Client: The target is a thioredoxin-like fold domain-containing protein from Chlamydiota bacterium.

Target sequence: MNKIEIFSAGCPLCEETIEHIKEKVCESCEVTVQDLYDPLIAKRARKYGVKRAPAVVVNGTLSPCCKSCQDINIAA

Starting antibody Fv, each chain numbered sequentially: VH: EVKLEESGGGLVQPGGSLKLSCAASGFTVSSSWMSWVRQTPDKRLELVAATAARSGKTYYPDSVKGRFTISRDRAKNTLYLQMSSLKSEDTAMYYCTRLDLYKGSYFAYWGQGTLVTVSA VL: DIVMTQSQKFMSTSVGDRVTVTCKASQNIMDKLAWYQQKPGQSPKGLIYSATNRVSGVPDRFIGSGSGTDFTLTISNVQSGDLAEYFCQQSISVLGTFGAGTKLELK

Predicted starting complex, target first:
């Protein structure tokens, strides 16, 4: 089971990213949308090296999951 | 070349209805984040409807929620705004817009606008 | 709603001057701010996205800056063609909101 975290500010691209990943992930993937306006989530995002929204983290790292993460414009 | 062309504006009585059209070329409406933005006579700009590219979810501010419906026709590559229960406050130039999602989600493309006047 | 405030409705200037248009957001919008130019009888035109990035074809004398809540658009070496209305807009929400506009007029 892959654990996928999508860090979102609620923007249009964030919404498109969430929908894209939900369409492409396998049935055993667990997808969690993480609100960057939550201070605890913002701290968690910084630990992963997240610098822009949206960002996708798979099992604690910025990596492809299943079939969907390559469409996401994430700067390392 | 991206092109957006609004039509269907006009004079309407309070409580009336009107349907605006936006014919698009150079891109596919049904795969784009599309919006209607109006400009009132005092020049204020207000987004009144948006529809998401992938899901087709629709979004409305409280000022028009329940009265306006954004939709699209895939075969005609056309965006619509159905307006009902119109009020004098709805008098504005209505613009069809498309976001550039990967450039900060700004309103990158605008039509010429179509004027809606709500007057008794 | 996120309120965008442009405190000056009008600004008078002369060709060759430097002017600064300000915009304040009611909450942190990160860098998700756009600037638009509108000339009489025309539709709005994007100038700046993500607070600092010029839209293709916009002259480099247009400079966007700021983050969080306080943003500026600086126009150096003002030309007669820059006499227009300027709007800021937050793009952090699916329901993006606009400032009321700042009209740049020639003295």
């Amino acid at each position: 089971m892959n654990k996928i975290e999508i860090f979102s500010a609620g923007c249009p691209l964030c919404e498109e990213t969430i929908e894209h990943i939900k369409e492409k992930v396998c049935e055993s993937c667990e997808v969690t949308v993480q609100d960057l306006y939550d201070p605890l989530i913002a701290k968690r995002a910084r630990k992963y090296g997240v610098k822009r929204a949206p960002a996708v983290v798979v099992n604690g790292t910025l990596s492809p999951c299943c079939k969907s993460c390559q469409d996401i414009n994430i700067a390392a | 070349e991206v092109k957006l062309e609004e039509s269907g504006g006009g004079l309407v009585q309070p409580g009336g209805s009107l349907k605006l059209s936006c014919a698009a070329s150079g891109f596919t409406v049904s795969s784009s984040w599309m919006s209607w933005v109006r400009q009132t006579p005092d020049k204020r700009l207000e987004l009144v409807a948006a529809t998401a590219a992938r899901s087709g979810k629709t979004y409305y501010p409280d000022s028009v929620k329940g009265r306006f419906t954004i939709s699209r026709d895939r075969a005609k590559n056309t965006l619509y705004l159905q307006m009902s229960s119109l009020k004098s406050e709805d008098t504005a130039m209505y613009y069809c817009t498309r976001l550039d999602l990967y450039k900060g989600s700004y309103f990158a493309y605008w039509g010429q606008g179509t004027l809606v006047t709500v007057s008794a | 709603d996120i309120v965008m405030t442009q405190s000056q409705k009008f600004m008078s200037t002369s060709v060759g001057d430097r002017v600064t248009v300000t915009c304040k957001a009611s909450q942190n919008i990160m860098d998700k701010l756009a600037w638009y130019q509108q000339k009489p009888g025309q539709s709005p035109k994007g100038l700046i996205y993500s607070a600092t990035n010029r839209v293709s074809g916009v002259p480099d004398r247009f400079i966007g800056s700021g983050s969080g809540t306080d943003f500026t658009l600086t126009i150096s070496n003002v030309q007669s063609g820059d006499l227009a209305e300027y709007f800021c807009q937050q793009s952090i929400s699916v329901l993006g909101t606009f400032g009321a506009g700042t009209k740049l007029e020639l003295k």

Consultant: All structures and binding effects here are computed, not measured.

Client: Is the interaction likely to be reinforced by heavy-chain W33->M and A52->Y?

Consultant: No, likely badly undermined, with no reliable pose. Heavy-chain W33 lies against target P12, E15 and E16, while A52 just grazes E16. Methionine lacks the broad ring, and tyrosine may crowd the site.

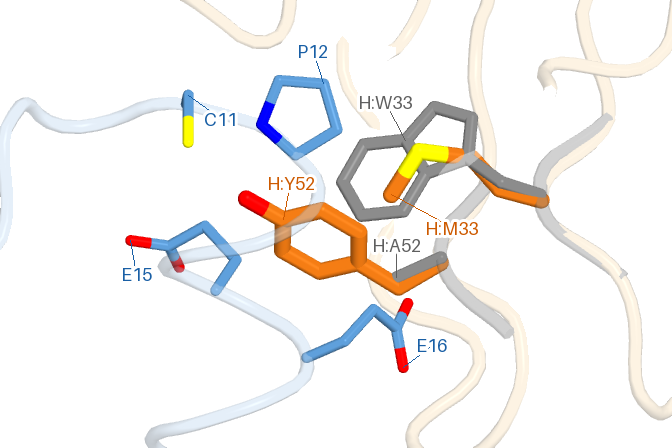
Heavy-chain W33->M and A52->Y overlaid on the parent pose near target P12, E15 and E16, with old side chains gray, new ones orange and target residues blue. Dashes in these pictures mark polar contacts in a single prediction; a bond that most other predictions lack is treated as absent in the text.

Client: Would the heavy-chain W33->F, R54->L, Y102->N variant bind less well than the parent sequence?

Consultant: Yes, much less well in the prediction, and its placement is uncertain. Heavy-chain R54 forms a salt bridge with target E23 and hydrogen-bonds to H20, which leucine cannot do. The other substitutions shrink the rings covering target P12 and L13.

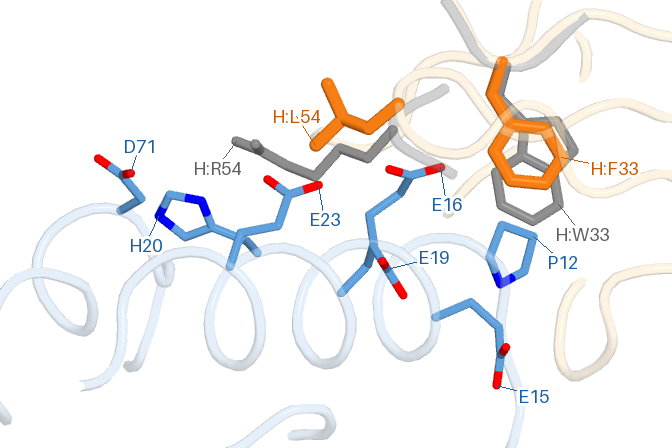
Heavy-chain R54->L and W33->F overlaid on the parent pose near target P12, E16, H20 and E23.

Client: Real talk, is heavy-chain Y102->T with light-chain M30->Q and S93->T bad news for binding?

Consultant: Yes, predicted binding suffers, and no dependable pose emerges. Heavy-chain Y102 rests on target L13 and light-chain M30 on A9, so smaller or more polar replacements may weaken these hydrophobic contacts. Light-chain S93 only brushes target G10 and P12.

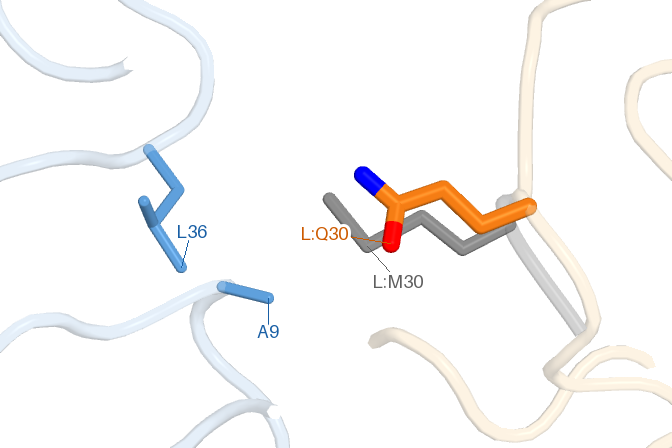
Light-chain M30->Q overlaid on the parent pose near target A9 and L36.

Client: Are heavy-chain Y59->F and light-chain S93->T likely to reinforce the interaction?

Consultant: No, they likely undermine it. The phenylalanine makes fuller contact with target E15, and the threonine skims C11 as well as G10 and P12. These contacts don't explain the decline.

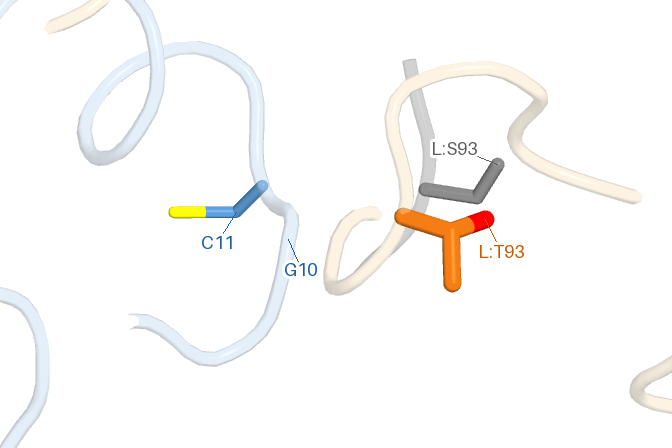
Light-chain S93->T beside target G10 and C11.

Client: Would heavy-chain A53->N with light-chain S91->L and I92->V bind less well than the parent sequence?

Consultant: Yes, far less well by prediction, with the pose unresolved. In the parent sequence, heavy-chain A53 and light-chain I92 make backbone hydrogen bonds to target E16 and C11, respectively. Light-chain S91 grazes target C11 and P12, where leucine might not fit.

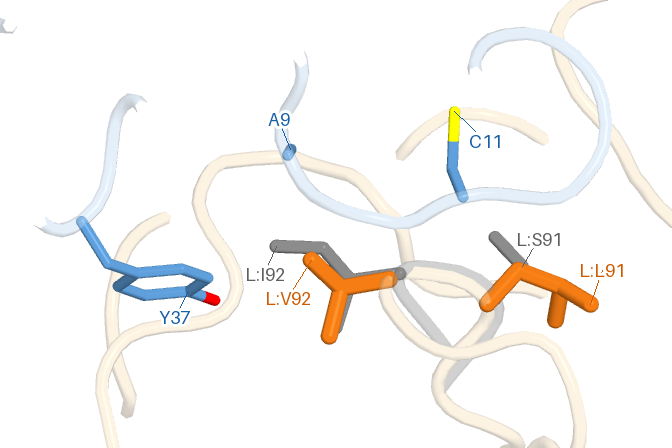
Light-chain I92->V and S91->L overlaid on the parent pose near target A9, C11 and Y37.

Client: Are heavy-chain Y59->D and Y102->W with light-chain S91->P bad news?

Consultant: Yes, modelled binding suffers heavily, leaving no trustworthy pose. Aspartate puts negative charge near target E15, tryptophan adds bulk at target L13, and proline may distort the light-chain loop facing C11. Any could be responsible.

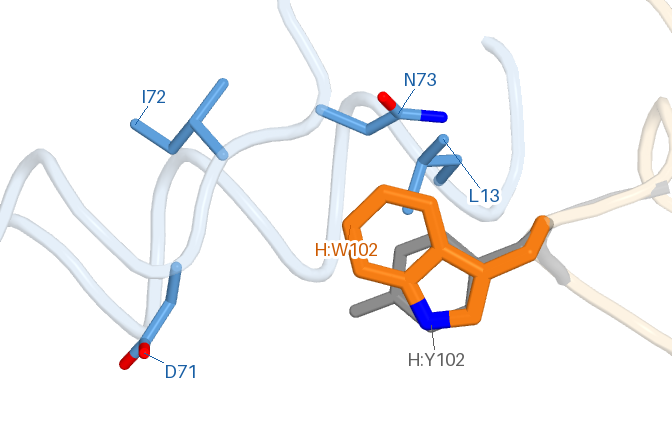
Heavy-chain Y102->W overlaid on the parent pose near target L13 and I72.

Client: Is the interaction likely to be reinforced by heavy-chain W33->V and R54->Y?

Consultant: No, likely severely undermined, and the model cannot settle on a pose. Valine offers little surface to cover target P12, and tyrosine has no positive charge for target E23. Both original residues seem valuable, though neither is changed alone.

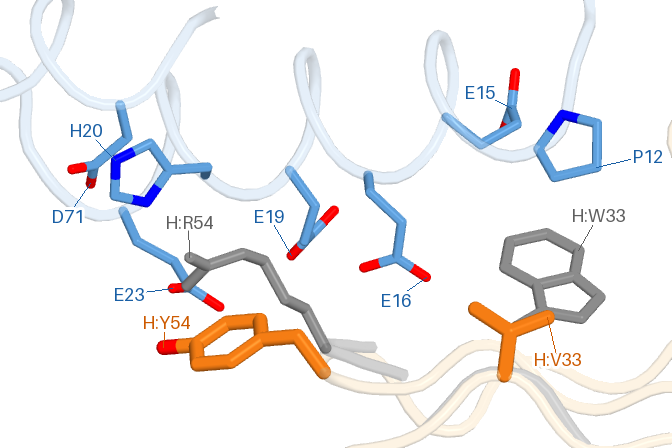
Heavy-chain R54->Y and W33->V overlaid on the parent pose near target P12, E16, H20 and E23.

Client: Would the light-chain I29->V, S50->Y variant bind less well than the parent sequence?

Consultant: No, it is predicted to bind better and becomes the parent sequence. Light-chain S50 has no lasting target contact, whereas tyrosine reaches target R52, and aromatic rings pair well with arginine. That plausibly explains the gain, since light-chain position 29 just brushes target Y37 either way.

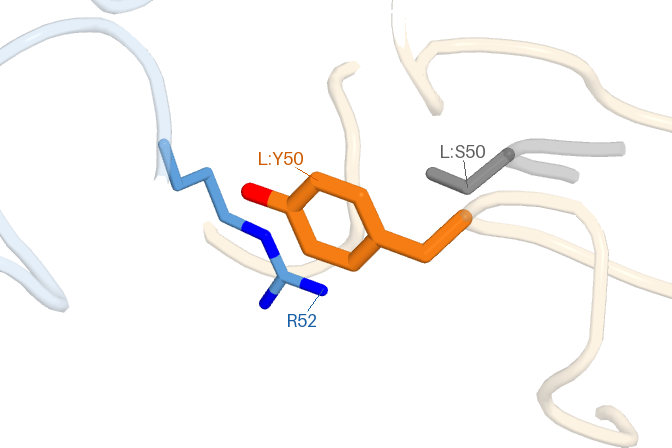
Light-chain S50->Y beside target R52.

Client: Is heavy-chain Y59->N and L101->N, plus light-chain S93->P, bad news for binding?

Consultant: Yes, predicted binding drops sharply, and the pose is in doubt. Heavy-chain L101 nestles against target P12, L13 and E16, a partly hydrophobic patch that probably suits asparagine poorly. The other substitutions remove a ring near target E15 and constrain the backbone near G10.

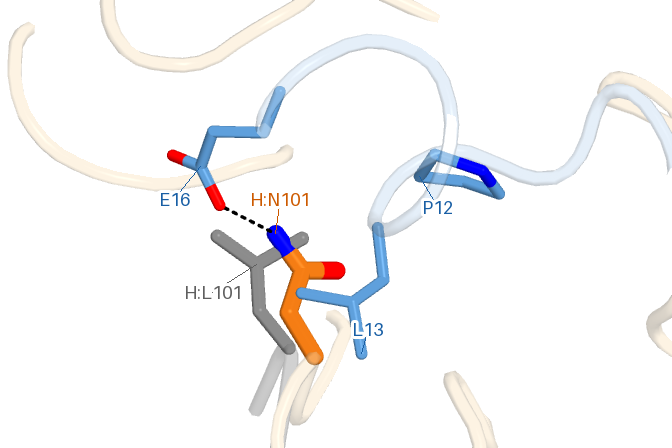
Heavy-chain L101->N with target P12, L13 and E16.

Client: Are heavy-chain A53->V and light-chain I92->V likely to reinforce the interaction?

Consultant: Yes, likely reinforced, and both carry forward. Heavy-chain V53 keeps its backbone bond to target E16 and adds packing there, as R54 stops packing against it. Light-chain V92 loses target A9 but retains the backbone bond to C11, and light-chain K32 now meets target A53. The same I92->V appears in an earlier losing trial, so its companions there are the likelier culprits.

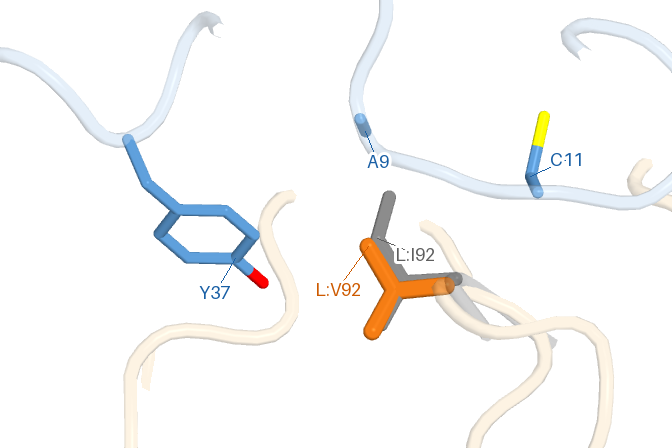
Light-chain I92->V near target A9, C11 and Y37.

Client: Would heavy-chain K57->R and S105->G with light-chain Q27->I bind less well than the parent sequence?

Consultant: No, computed binding is better, and all three join the parent sequence. Unlike the lysine, heavy-chain R57 forms a salt bridge with target E15. Light-chain I27 turns a glancing touch on target Y37 into hydrophobic packing. Together these may outweigh the contact with target P12 that heavy-chain G105 gives up.

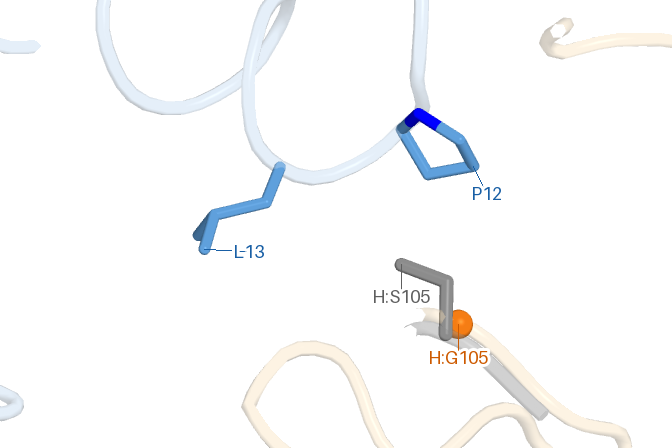
Heavy-chain S105->G near target P12 and L13.

Client: Real talk, are heavy-chain S55->N and light-chain S93->D bad news?

Consultant: Yes, predicted binding suffers greatly. Yet the asparagine still rests on target E19, the aspartate still skims target G10, C11 and P12, and heavy-chain Y59 gains a hydrogen bond to target E15. The contacts leave the loss unexplained, though a charge beside that uncharged stretch could be costly.

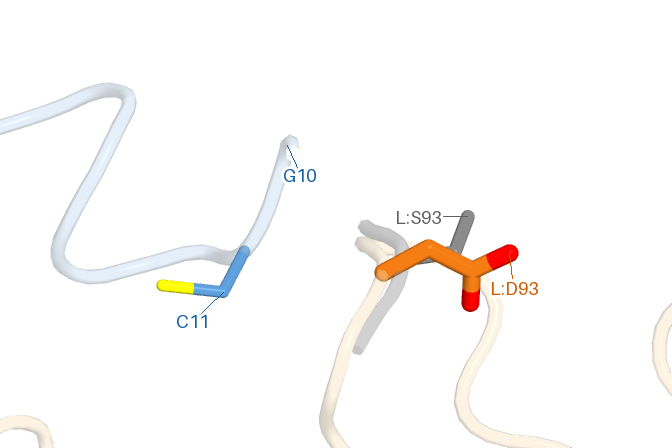
Light-chain S93->D beside target G10 and C11.

Client: Is the interaction likely to be reinforced by light-chain D31->K, Y50->R and S93->N?

Consultant: No, likely deeply undermined, without a credible pose. Light-chain D31 forms a salt bridge with target R52, and Y50 lies against it. Making both positive probably trades attraction for repulsion, while the effect of asparagine near target G10 is unclear.

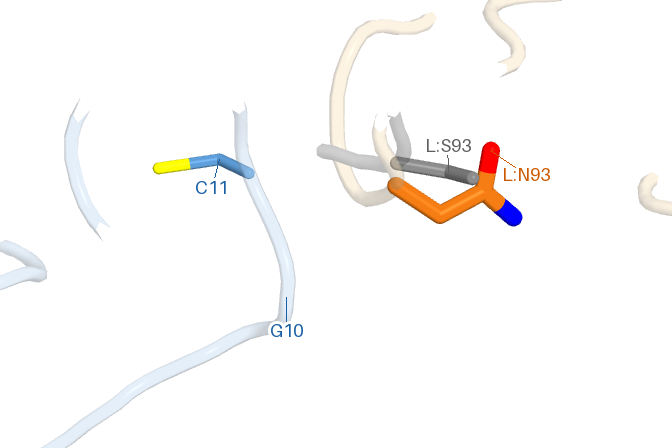
Light-chain S93->N overlaid on the parent pose near target G10 and C11.

Client: Would heavy-chain V53->Y with light-chain I27->M and D31->Q bind less well than the parent sequence?

Consultant: Yes, it is expected to bind far less well, and its position is indeterminate. Tyrosine may be too large where valine meets target E16, glutamine lacks the charge to pair with target R52, and methionine is a floppier partner for target Y37.

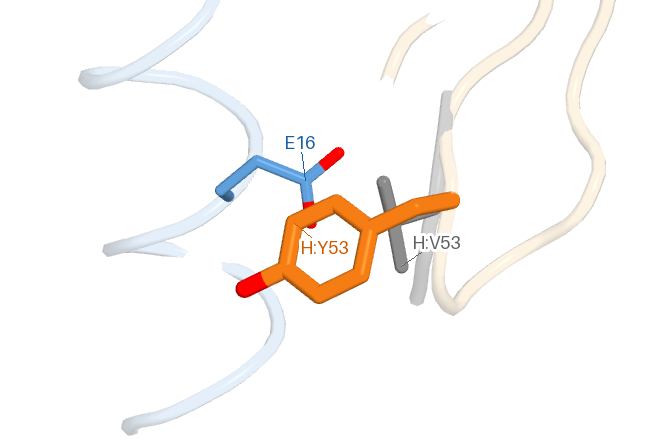
Heavy-chain V53->Y overlaid on the parent pose beside target E16.

Client: Are heavy-chain S55->P and light-chain I27->R bad news for binding?

Consultant: Yes, modelled binding suffers. Light-chain R27 still leans on target Y37, but heavy-chain P55 loses target E19. Although heavy-chain R57 gains a salt bridge to E19, R54 loses its hydrogen bonds to target E16 and H20, suggesting that proline reshapes the loop.

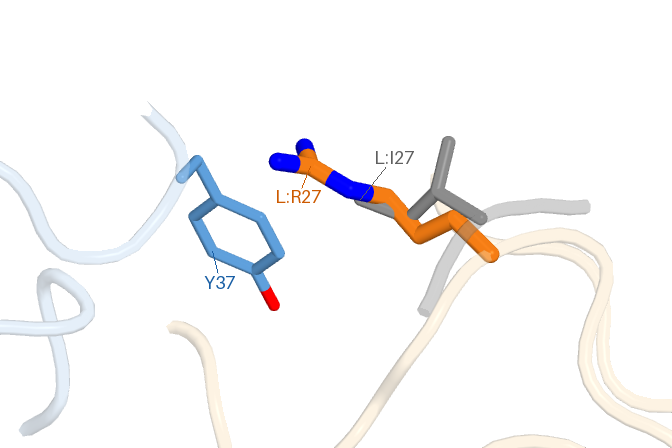
Light-chain I27->R beside target Y37.

Client: Which design is best overall?

Consultant: The one with heavy-chain A53->V, K57->R and S105->G and light-chain Q27->I, I29->V, S50->Y and I92->V. Its interface is confidently modelled, and it is predicted to bind far better than the starting antibody.

Final sequence: VH: EVKLEESGGGLVQPGGSLKLSCAASGFTVSSSWMSWVRQTPDKRLELVAATAVRSGRTYYPDSVKGRFTISRDRAKNTLYLQMSSLKSEDTAMYYCTRLDLYKGGYFAYWGQGTLVTVSA VL: DIVMTQSQKFMSTSVGDRVTVTCKASINVMDKLAWYQQKPGQSPKGLIYYATNRVSGVPDRFIGSGSGTDFTLTISNVQSGDLAEYFCQQSVSVLGTFGAGTKLELK

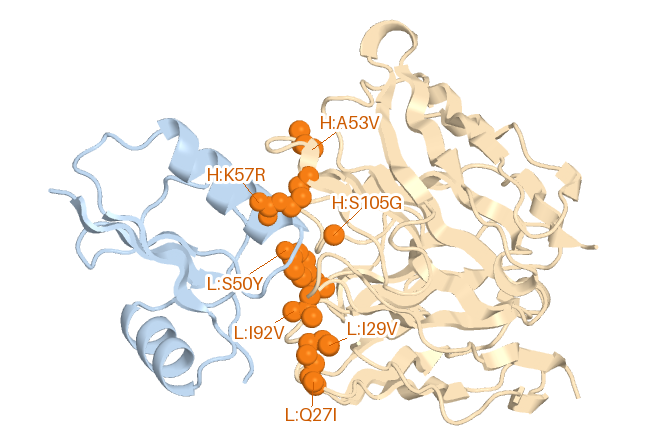
The whole final complex, with the target pale blue, the antibody pale orange and side chains that differ from the start as orange spheres.

Client: What does this target want from a binder?

Consultant: The predictions favor hydrophobic cover over target P12 and L13, from heavy-chain W33, L99, L101 and Y102 and light-chain V94. Along the acidic helix, they favor arginines at heavy-chain 54 and 57 for target E23 and E15, with a compact valine at 53 against E16.

On the light chain, they favor acidic D31 and aromatic Y50 around target R52, nonpolar I27 and M30 against target Y37, and valines at 92 and 94 whose backbones bond to target C11 and G10.

They disfavor shrinking the hydrophobic cover, removing charge partners, putting positive charges beside target R52, and introducing proline into these contact loops. Small serines at heavy-chain 55 and light-chain 91 and 93 also look worth keeping. Every trial combines substitutions, so each single-position preference remains an inference.